# A nanobody on the helices and strand edge of an anti-anti-sigma factor

The surface covered by this nanobody was a largely nonpolar stretch of helices and an adjoining β-strand on an anti-anti-sigma regulatory factor from Rhizorhapis. All structures and binding effects described here were predicted by computation, and none was measured.

Target sequence: MKTINLPDVIDRTVATGLALELSDALGGNDGLIINAAKVRQIGQCGLQLLVSAALTSVRREQSFAIAEPSDAFAGAVRIAGLQRHLSGHAVQAL

Starting nanobody: DVQLVESGGGLVQPGGSLRLSCAASGRTDNIVFMGWFRQAPGKEREFVVAIDLDGSTYDAVSLEGRFTISRDNAKNTVYLQINSLRPEDTAVYYCASIGFSSSPSGSFWMLTAYWGQGTLVTVSS

Folding the sequences together gives this model.
Amino acid sequence: MKTINLPDVIDRTVATGLALELSDALGGNDGLIINAAKVRQIGQCGLQLLVSAALTSVRREQSFAIAEPSDAFAGAVRIAGLQRHLSGHAVQAL
Amino acid sequence: DVQLVESGGGLVQPGGSLRLSCAASGRTDNIVFMGWFRQAPGKEREFVVAIDLDGSTYDAVSLEGRFTISRDNAKNTVYLQINSLRPEDTAVYYCASIGFSSSPSGSFWMLTAYWGQGTLVTVSS
Repeated sequence: MKTINLPDVIDRTVATGLALELSDALGGNDGLIINAAKVRQIGQCGLQLLVSAALTSVRREQSFAIAEPSDAFAGAVRIAGLQRHLSGHAVQAL
Repeated sequence: DVQLVESGGGLVQPGGSLRLSCAASGRTDNIVFMGWFRQAPGKEREFVVAIDLDGSTYDAVSLEGRFTISRDNAKNTVYLQINSLRPEDTAVYYCASIGFSSSPSGSFWMLTAYWGQGTLVTVSS
């Protein structure tokens, strides 16, 4: 079981390093835990990296979890989901 | 809970095409993506293709474009179009709905897959 601790701000400058860290962690046979306790801000780039990592975990039959999601992290995920439902862009426009 | 109903499997000749359907019902608001896996006799289940809620698609590199996923926005239904069928495509095809299940406190979100019963595709002369 590998744990990646997200930093407080996840923007484009952090995303490259995060992508490498995720890729390395997913290369093992262990499950992956993403600790989001410190997250104060996460952008679309960071969320897409986590979605890609989640899909890879399913493909390799490895567990994937988010531990201690901060209010900001949970809010960012919720806003992305609400925009899909409200605008219909992610669900209806496709 | 999510319930998945698959359809469209059957016997086809090599070079033919087939379209599989998977309708999701129940609690669909926590789904991150839906997709298709397959399991050939004596082999491990393998990933085929997936689509997330914003329409991005993900496919297995080894299948190189013969498998296309699409979604009906209104019905929480995904389709798998299989073209240029080959004998090695013979398998049970499983629909999957993948989302997060939260612990009661909200302190832990586990990625969880729900699976359909599978539909058999047989490619034979």

Numbering runs sequentially along each chain, without an antibody scheme. Every swap was made in the binder, and each variant was compared with the parent sequence, the best design up to that point.

## CDR3 along the strand

The first variant, W to V at position 109 in CDR3, gave a large predicted loss. The tryptophan had formed a backbone hydrogen bond with target I66 and lain against I66, P69, F73, A74 and V77. With valine, no reliable pose emerged, probably because so short a side chain could not span this nonpolar patch.

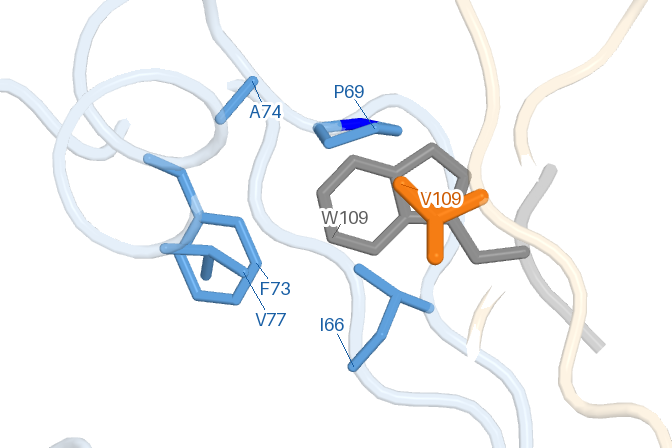
W to V at position 109, overlaid on the earlier pose near I66, P69, F73, A74 and V77, with the old side chain gray, the new orange and target residues blue. Each close-up shows one of several predicted models, with close polar atoms joined by dashes; some don't hold up in repeat predictions, and the text doesn't count them.

S to L at position 107 with F to Y at position 108 was computed to be strongly unfavorable. In the parent's CDR3, S107 made a backbone hydrogen bond with target E68, and F108 covered target A65 and A67. The variant could not be placed confidently, leaving it unclear whether leucine's bulk or tyrosine's hydroxyl was responsible.

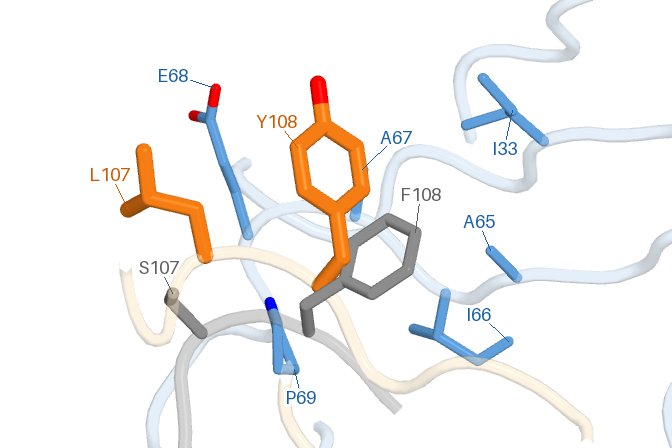
S to L at position 107 and F to Y at position 108, beside target A65, A67 and E68.

## CDR1 and CDR2 over the helices

Predicted binding was greatly improved by I to T at position 31 in CDR1 together with L to W at position 53 in CDR2. Leucine had rested on target R84, whereas tryptophan, in a shifted pose, reached target V51, V77 and A80. T31 only grazed R84, where isoleucine had lacked a steady contact. Burial of the broad indole ring was a plausible explanation, although the swaps were not separated. Both entered the parent sequence.

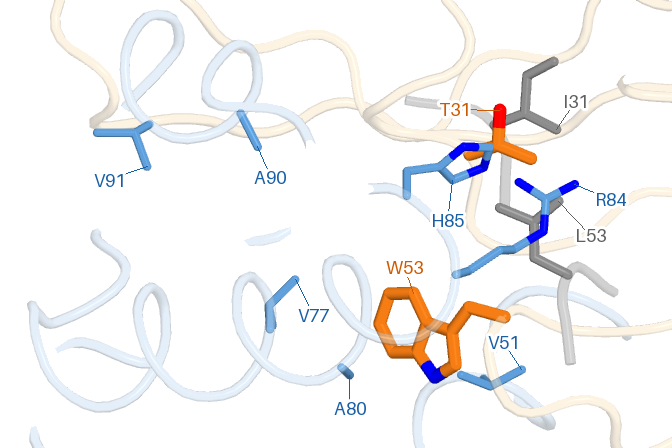
L to W at position 53 and I to T at position 31, with target V51, V77, A80 and R84.

With A to G at position 50 and D to I at position 52, both in CDR2, the modelled interaction got much weaker. Glycine gave up alanine's light touch on target L55, and isoleucine only skimmed target V51, against which aspartate had packed. The pose moved, and binder V32 and F33 lost helix contacts, suggesting that the original pair helped position the neighboring loop.

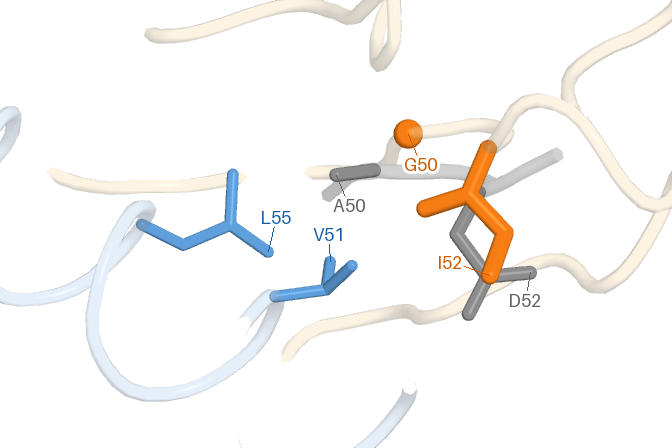
D to I at position 52 and A to G at position 50, near target V51 and L55.

W to A at position 53, combined with I to L at position 98 in CDR3, brought a large predicted loss. No dependable pose remained. Alanine could hardly replace a ring spanning target V51, V77 and A80, but leucine's different branching might also have disturbed the contact I98 had made with target V58.

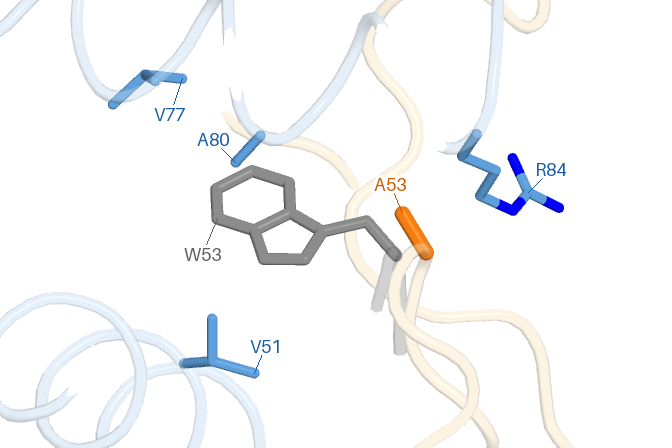
W to A at position 53, overlaid on the earlier pose with target V51, V77, A80 and R84.

D to F at position 29 in CDR1 left predicted binding essentially unchanged. Aspartate had no consistent partner, while phenylalanine met L94, the target's last residue. A chain end may be too mobile to reward such packing, and the swap was not kept.

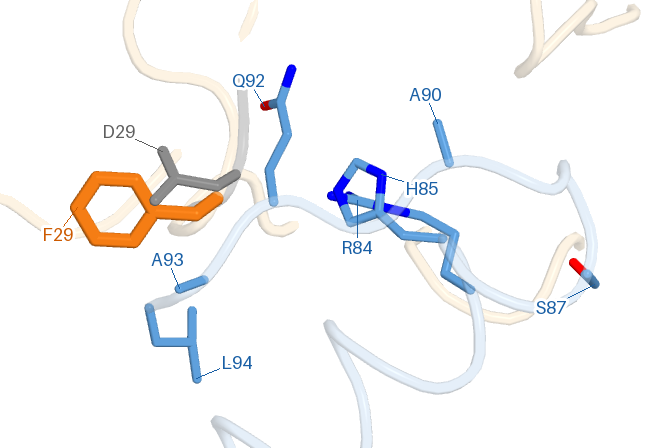
D to F at position 29, near target R84, H85 and L94.

## Where CDR1 and CDR3 meet the target

V to I at position 32 in CDR1 plus F to Y at position 100 in CDR3 was computed to be highly unfavorable. Valine's packing on target V51 dwindled to glancing contacts with V51 and R84. Phenylalanine had sat against target F64 and I66, but tyrosine held neither, perhaps because its hydroxyl was costly to bury among nonpolar groups.

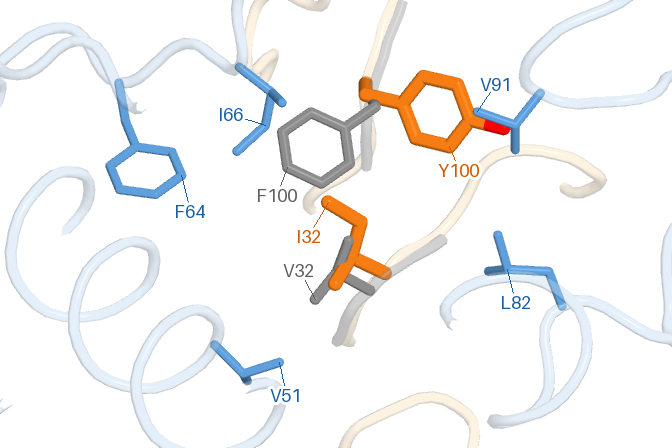
F to Y at position 100 and V to I at position 32, with target V51, F64 and I66.

Predicted binding was reduced by N to T at position 30 in CDR1 with G to A at position 106 in CDR3. Neither residue at 30 engaged the target steadily, and both at 106 just brushed target P69. The contacts did not explain the result, though replacing glycine can restrict a loop's backbone.

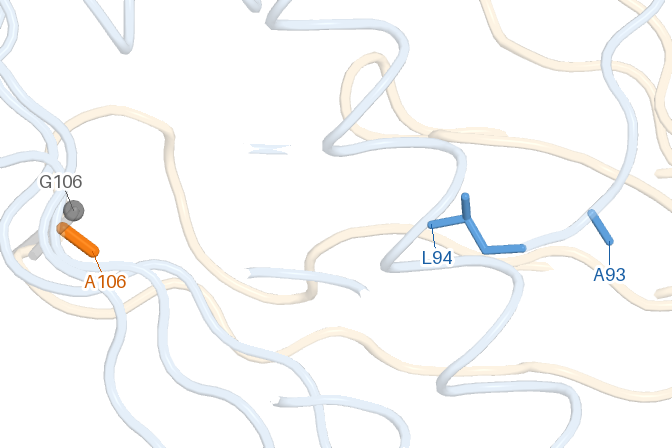
G to A at position 106, with target A93 and L94.

The modelled interaction got far weaker with N to V at position 30 and L to V at position 111 in CDR3. V30 found a new contact with target V77. V111 kept leucine's packing and backbone hydrogen bond with target F64 but no longer reached A54, while binder F33 lost target V58. The shorter side chain may have left a gap between strand and helix, although V30 could have contributed to the loss.

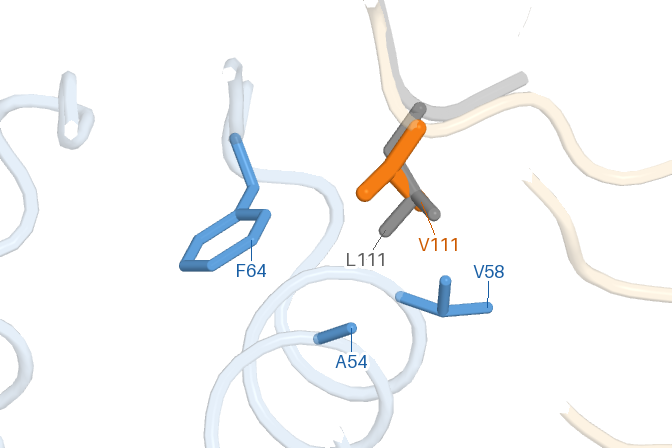
L to V at position 111, near target A54, V58 and F64.

V to I at position 32, now alone, was computed to be roughly neutral and was not retained. Isoleucine traded packing on target V51 for a faint contact with A54, while binder W53 gained target L47. This tolerance pointed to tyrosine at 100 as the likelier cause of the earlier paired loss.

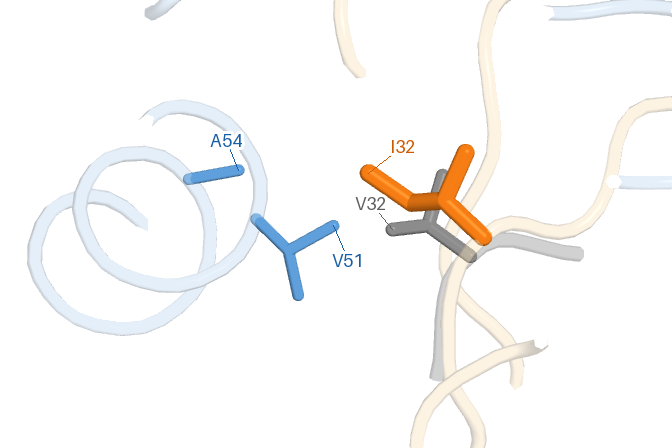
V to I at position 32, beside target V51 and A54.

W to M at position 109 produced a large predicted loss. Methionine preserved the backbone hydrogen bond and contacts with target I66, P69 and F73, but missed A74 and V77. Binder W53 also lost target V77. A slender, flexible chain apparently could not fill the space of a rigid double ring.

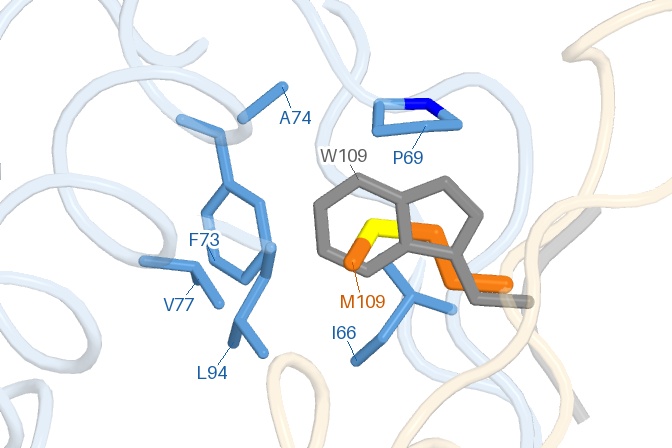
W to M at position 109, with target I66, P69, F73, A74 and V77.

## CDR2 around target Q48

D to F at position 54 in CDR2 gave a predicted gain. Aspartate had only skirted target Q44 and Q48, whereas phenylalanine packed against both and against L47 and A80. Binder S56 also gained a hydrogen bond to Q48, although F33 lost target V58. Glutamine offers methylene groups and a flat amide to an aromatic ring, so covering these and the adjacent nonpolar residues probably helped. F54 joined the parent sequence.

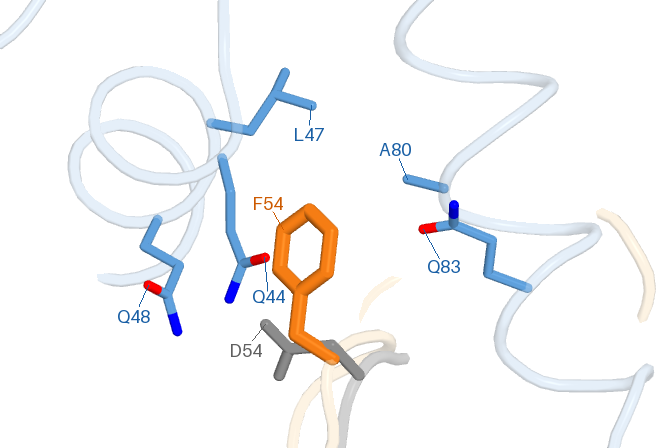
D to F at position 54, among target Q44, L47, Q48 and A80.

V to T at position 32 with D to L at position 52 was computed to be unfavorable. Both original residues had touched target V51, and D52 had hydrogen-bonded to target Q48, which a leucine side chain cannot do. Neither replacement kept a steady contact. The pose shifted, and a new salt bridge from binder R45 to target E61 apparently failed to compensate.

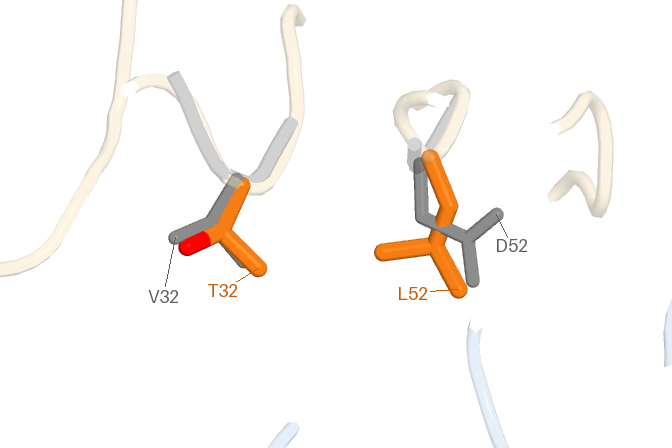
D to L at position 52 and V to T at position 32, with the old binder overlaid on the new pose and no target residue close enough to draw.

Predicted binding was reduced when F to L at position 54 accompanied F to S at position 108. Leucine retained target Q48 and A80 but lost Q44 and L47. Serine gave up the ring's cover of target A65 and A67, making only marginal contacts with I66, A67 and E68. Each swap removed aromatic surface, so either could have mattered.

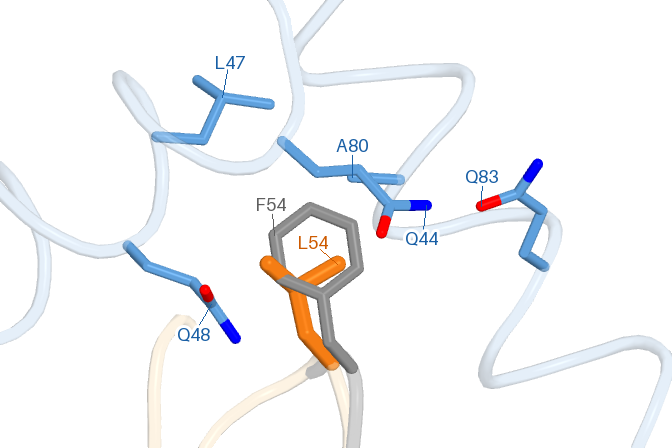
F to L at position 54, with target Q44, L47, Q48 and A80.

## The two faces of the CDR3 strand

M to Y at position 110 left the modelled interaction about as strong as before and was not adopted. Methionine had packed on target A65, while tyrosine lightly touched F64 and A65. This side chain seemed to contribute little.

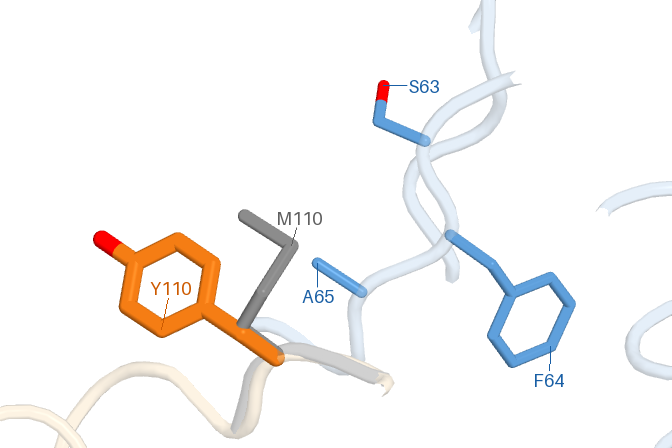
M to Y at position 110, beside target S63, F64 and A65.

A large predicted loss followed F to Y at position 33 in CDR1 with W to F at position 109. F33 had lain on target A54 and L55, and W109 across the patch from target I66 to V77. No trustworthy pose was obtained. A hydroxyl at a nonpolar contact and a smaller ring were both possible causes.

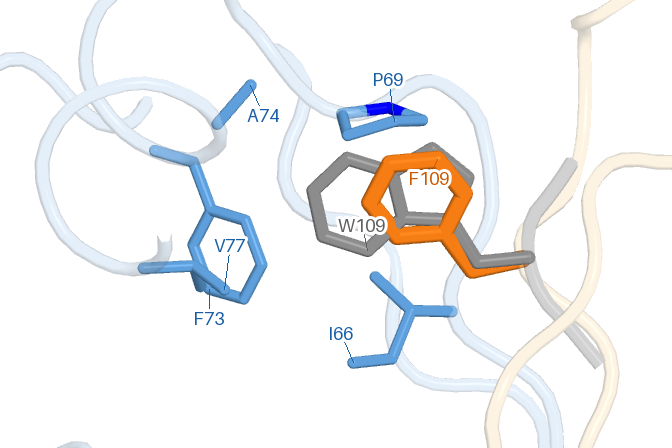
W to F at position 109, with target I66, P69, F73, A74 and V77.

Predicted binding was practically unchanged by F to Y at position 108 alone, and phenylalanine stayed. Tyrosine covered the same target alanines, A65 and A67, presumably with room for its hydroxyl. This suggested that leucine at 107 had driven the earlier paired loss, though the parent had since changed.

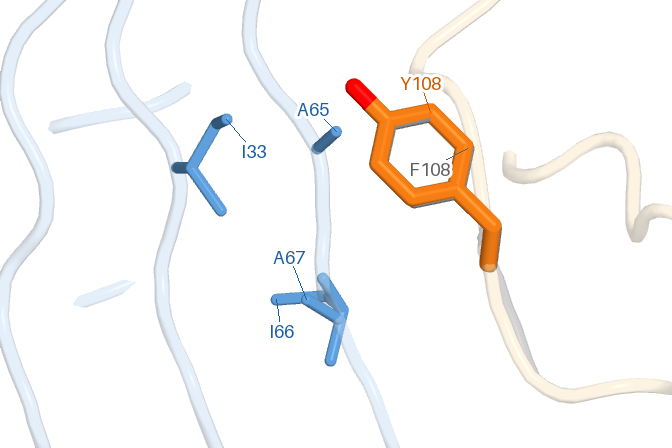
F to Y at position 108, against target A65, I66 and A67.

W to M at position 109, tried in the parent carrying F54, was computed to be strongly unfavorable. Methionine kept the backbone hydrogen bond and touched target I66, P69 and A74, but lost F73 and V77. Once more it covered only part of the tryptophan's site.

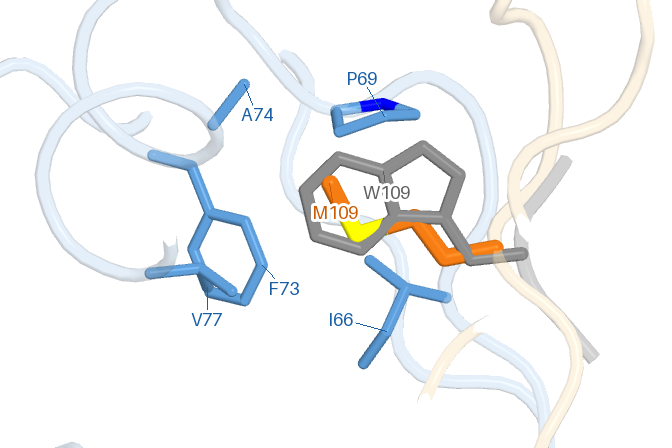
W to M at position 109 in the F54 background, near target I66, P69, F73, A74 and V77.

## The interface as a whole

The best design carried three swaps, giving T31, W53 and F54. It had a confidently modelled interface and a large predicted gain over the start.

Final nanobody: DVQLVESGGGLVQPGGSLRLSCAASGRTDNTVFMGWFRQAPGKEREFVVAIDWFGSTYDAVSLEGRFTISRDNAKNTVYLQINSLRPEDTAVYYCASIGFSSSPSGSFWMLTAYWGQGTLVTVSS

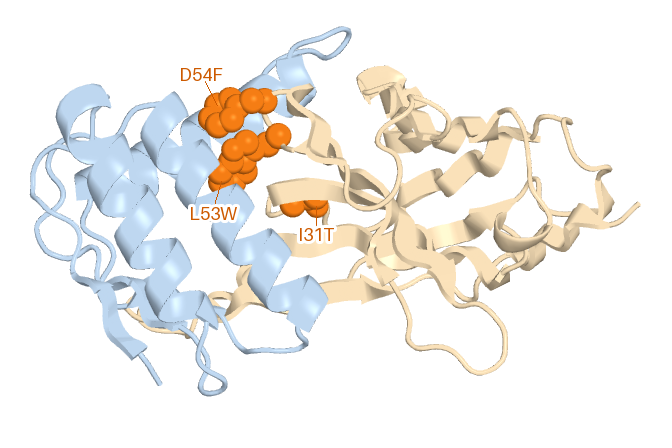
The final complex, with the target pale blue, the binder pale orange and the changed side chains as orange spheres.

The predictions favored a CDR3 paired with the target strand, with backbone hydrogen bonds from binder 107, 109 and 111 to target E68, I66 and F64. Tryptophan at 109 had the clearest support, since every smaller replacement came with a large predicted loss. Paired swaps also argued, less directly, for phenylalanine at 100, leucine at 111 and serine at 107.

On the helices, the predictions favored aromatic side chains in CDR2: W53 over target V51, V77 and A80, and F54 against target Q44, L47, Q48 and A80. Binder D52 and S56 supplied hydrogen bonds to Q48, and both variants with a nonpolar residue at 52 fared worse. Extra bulk at 29, 32 or 110, or a hydroxyl at 108, brought no predicted benefit. The changes to avoid, on this evidence, were shrinking the large nonpolar side chains and, more tentatively, adding hydroxyls at 33 or 100.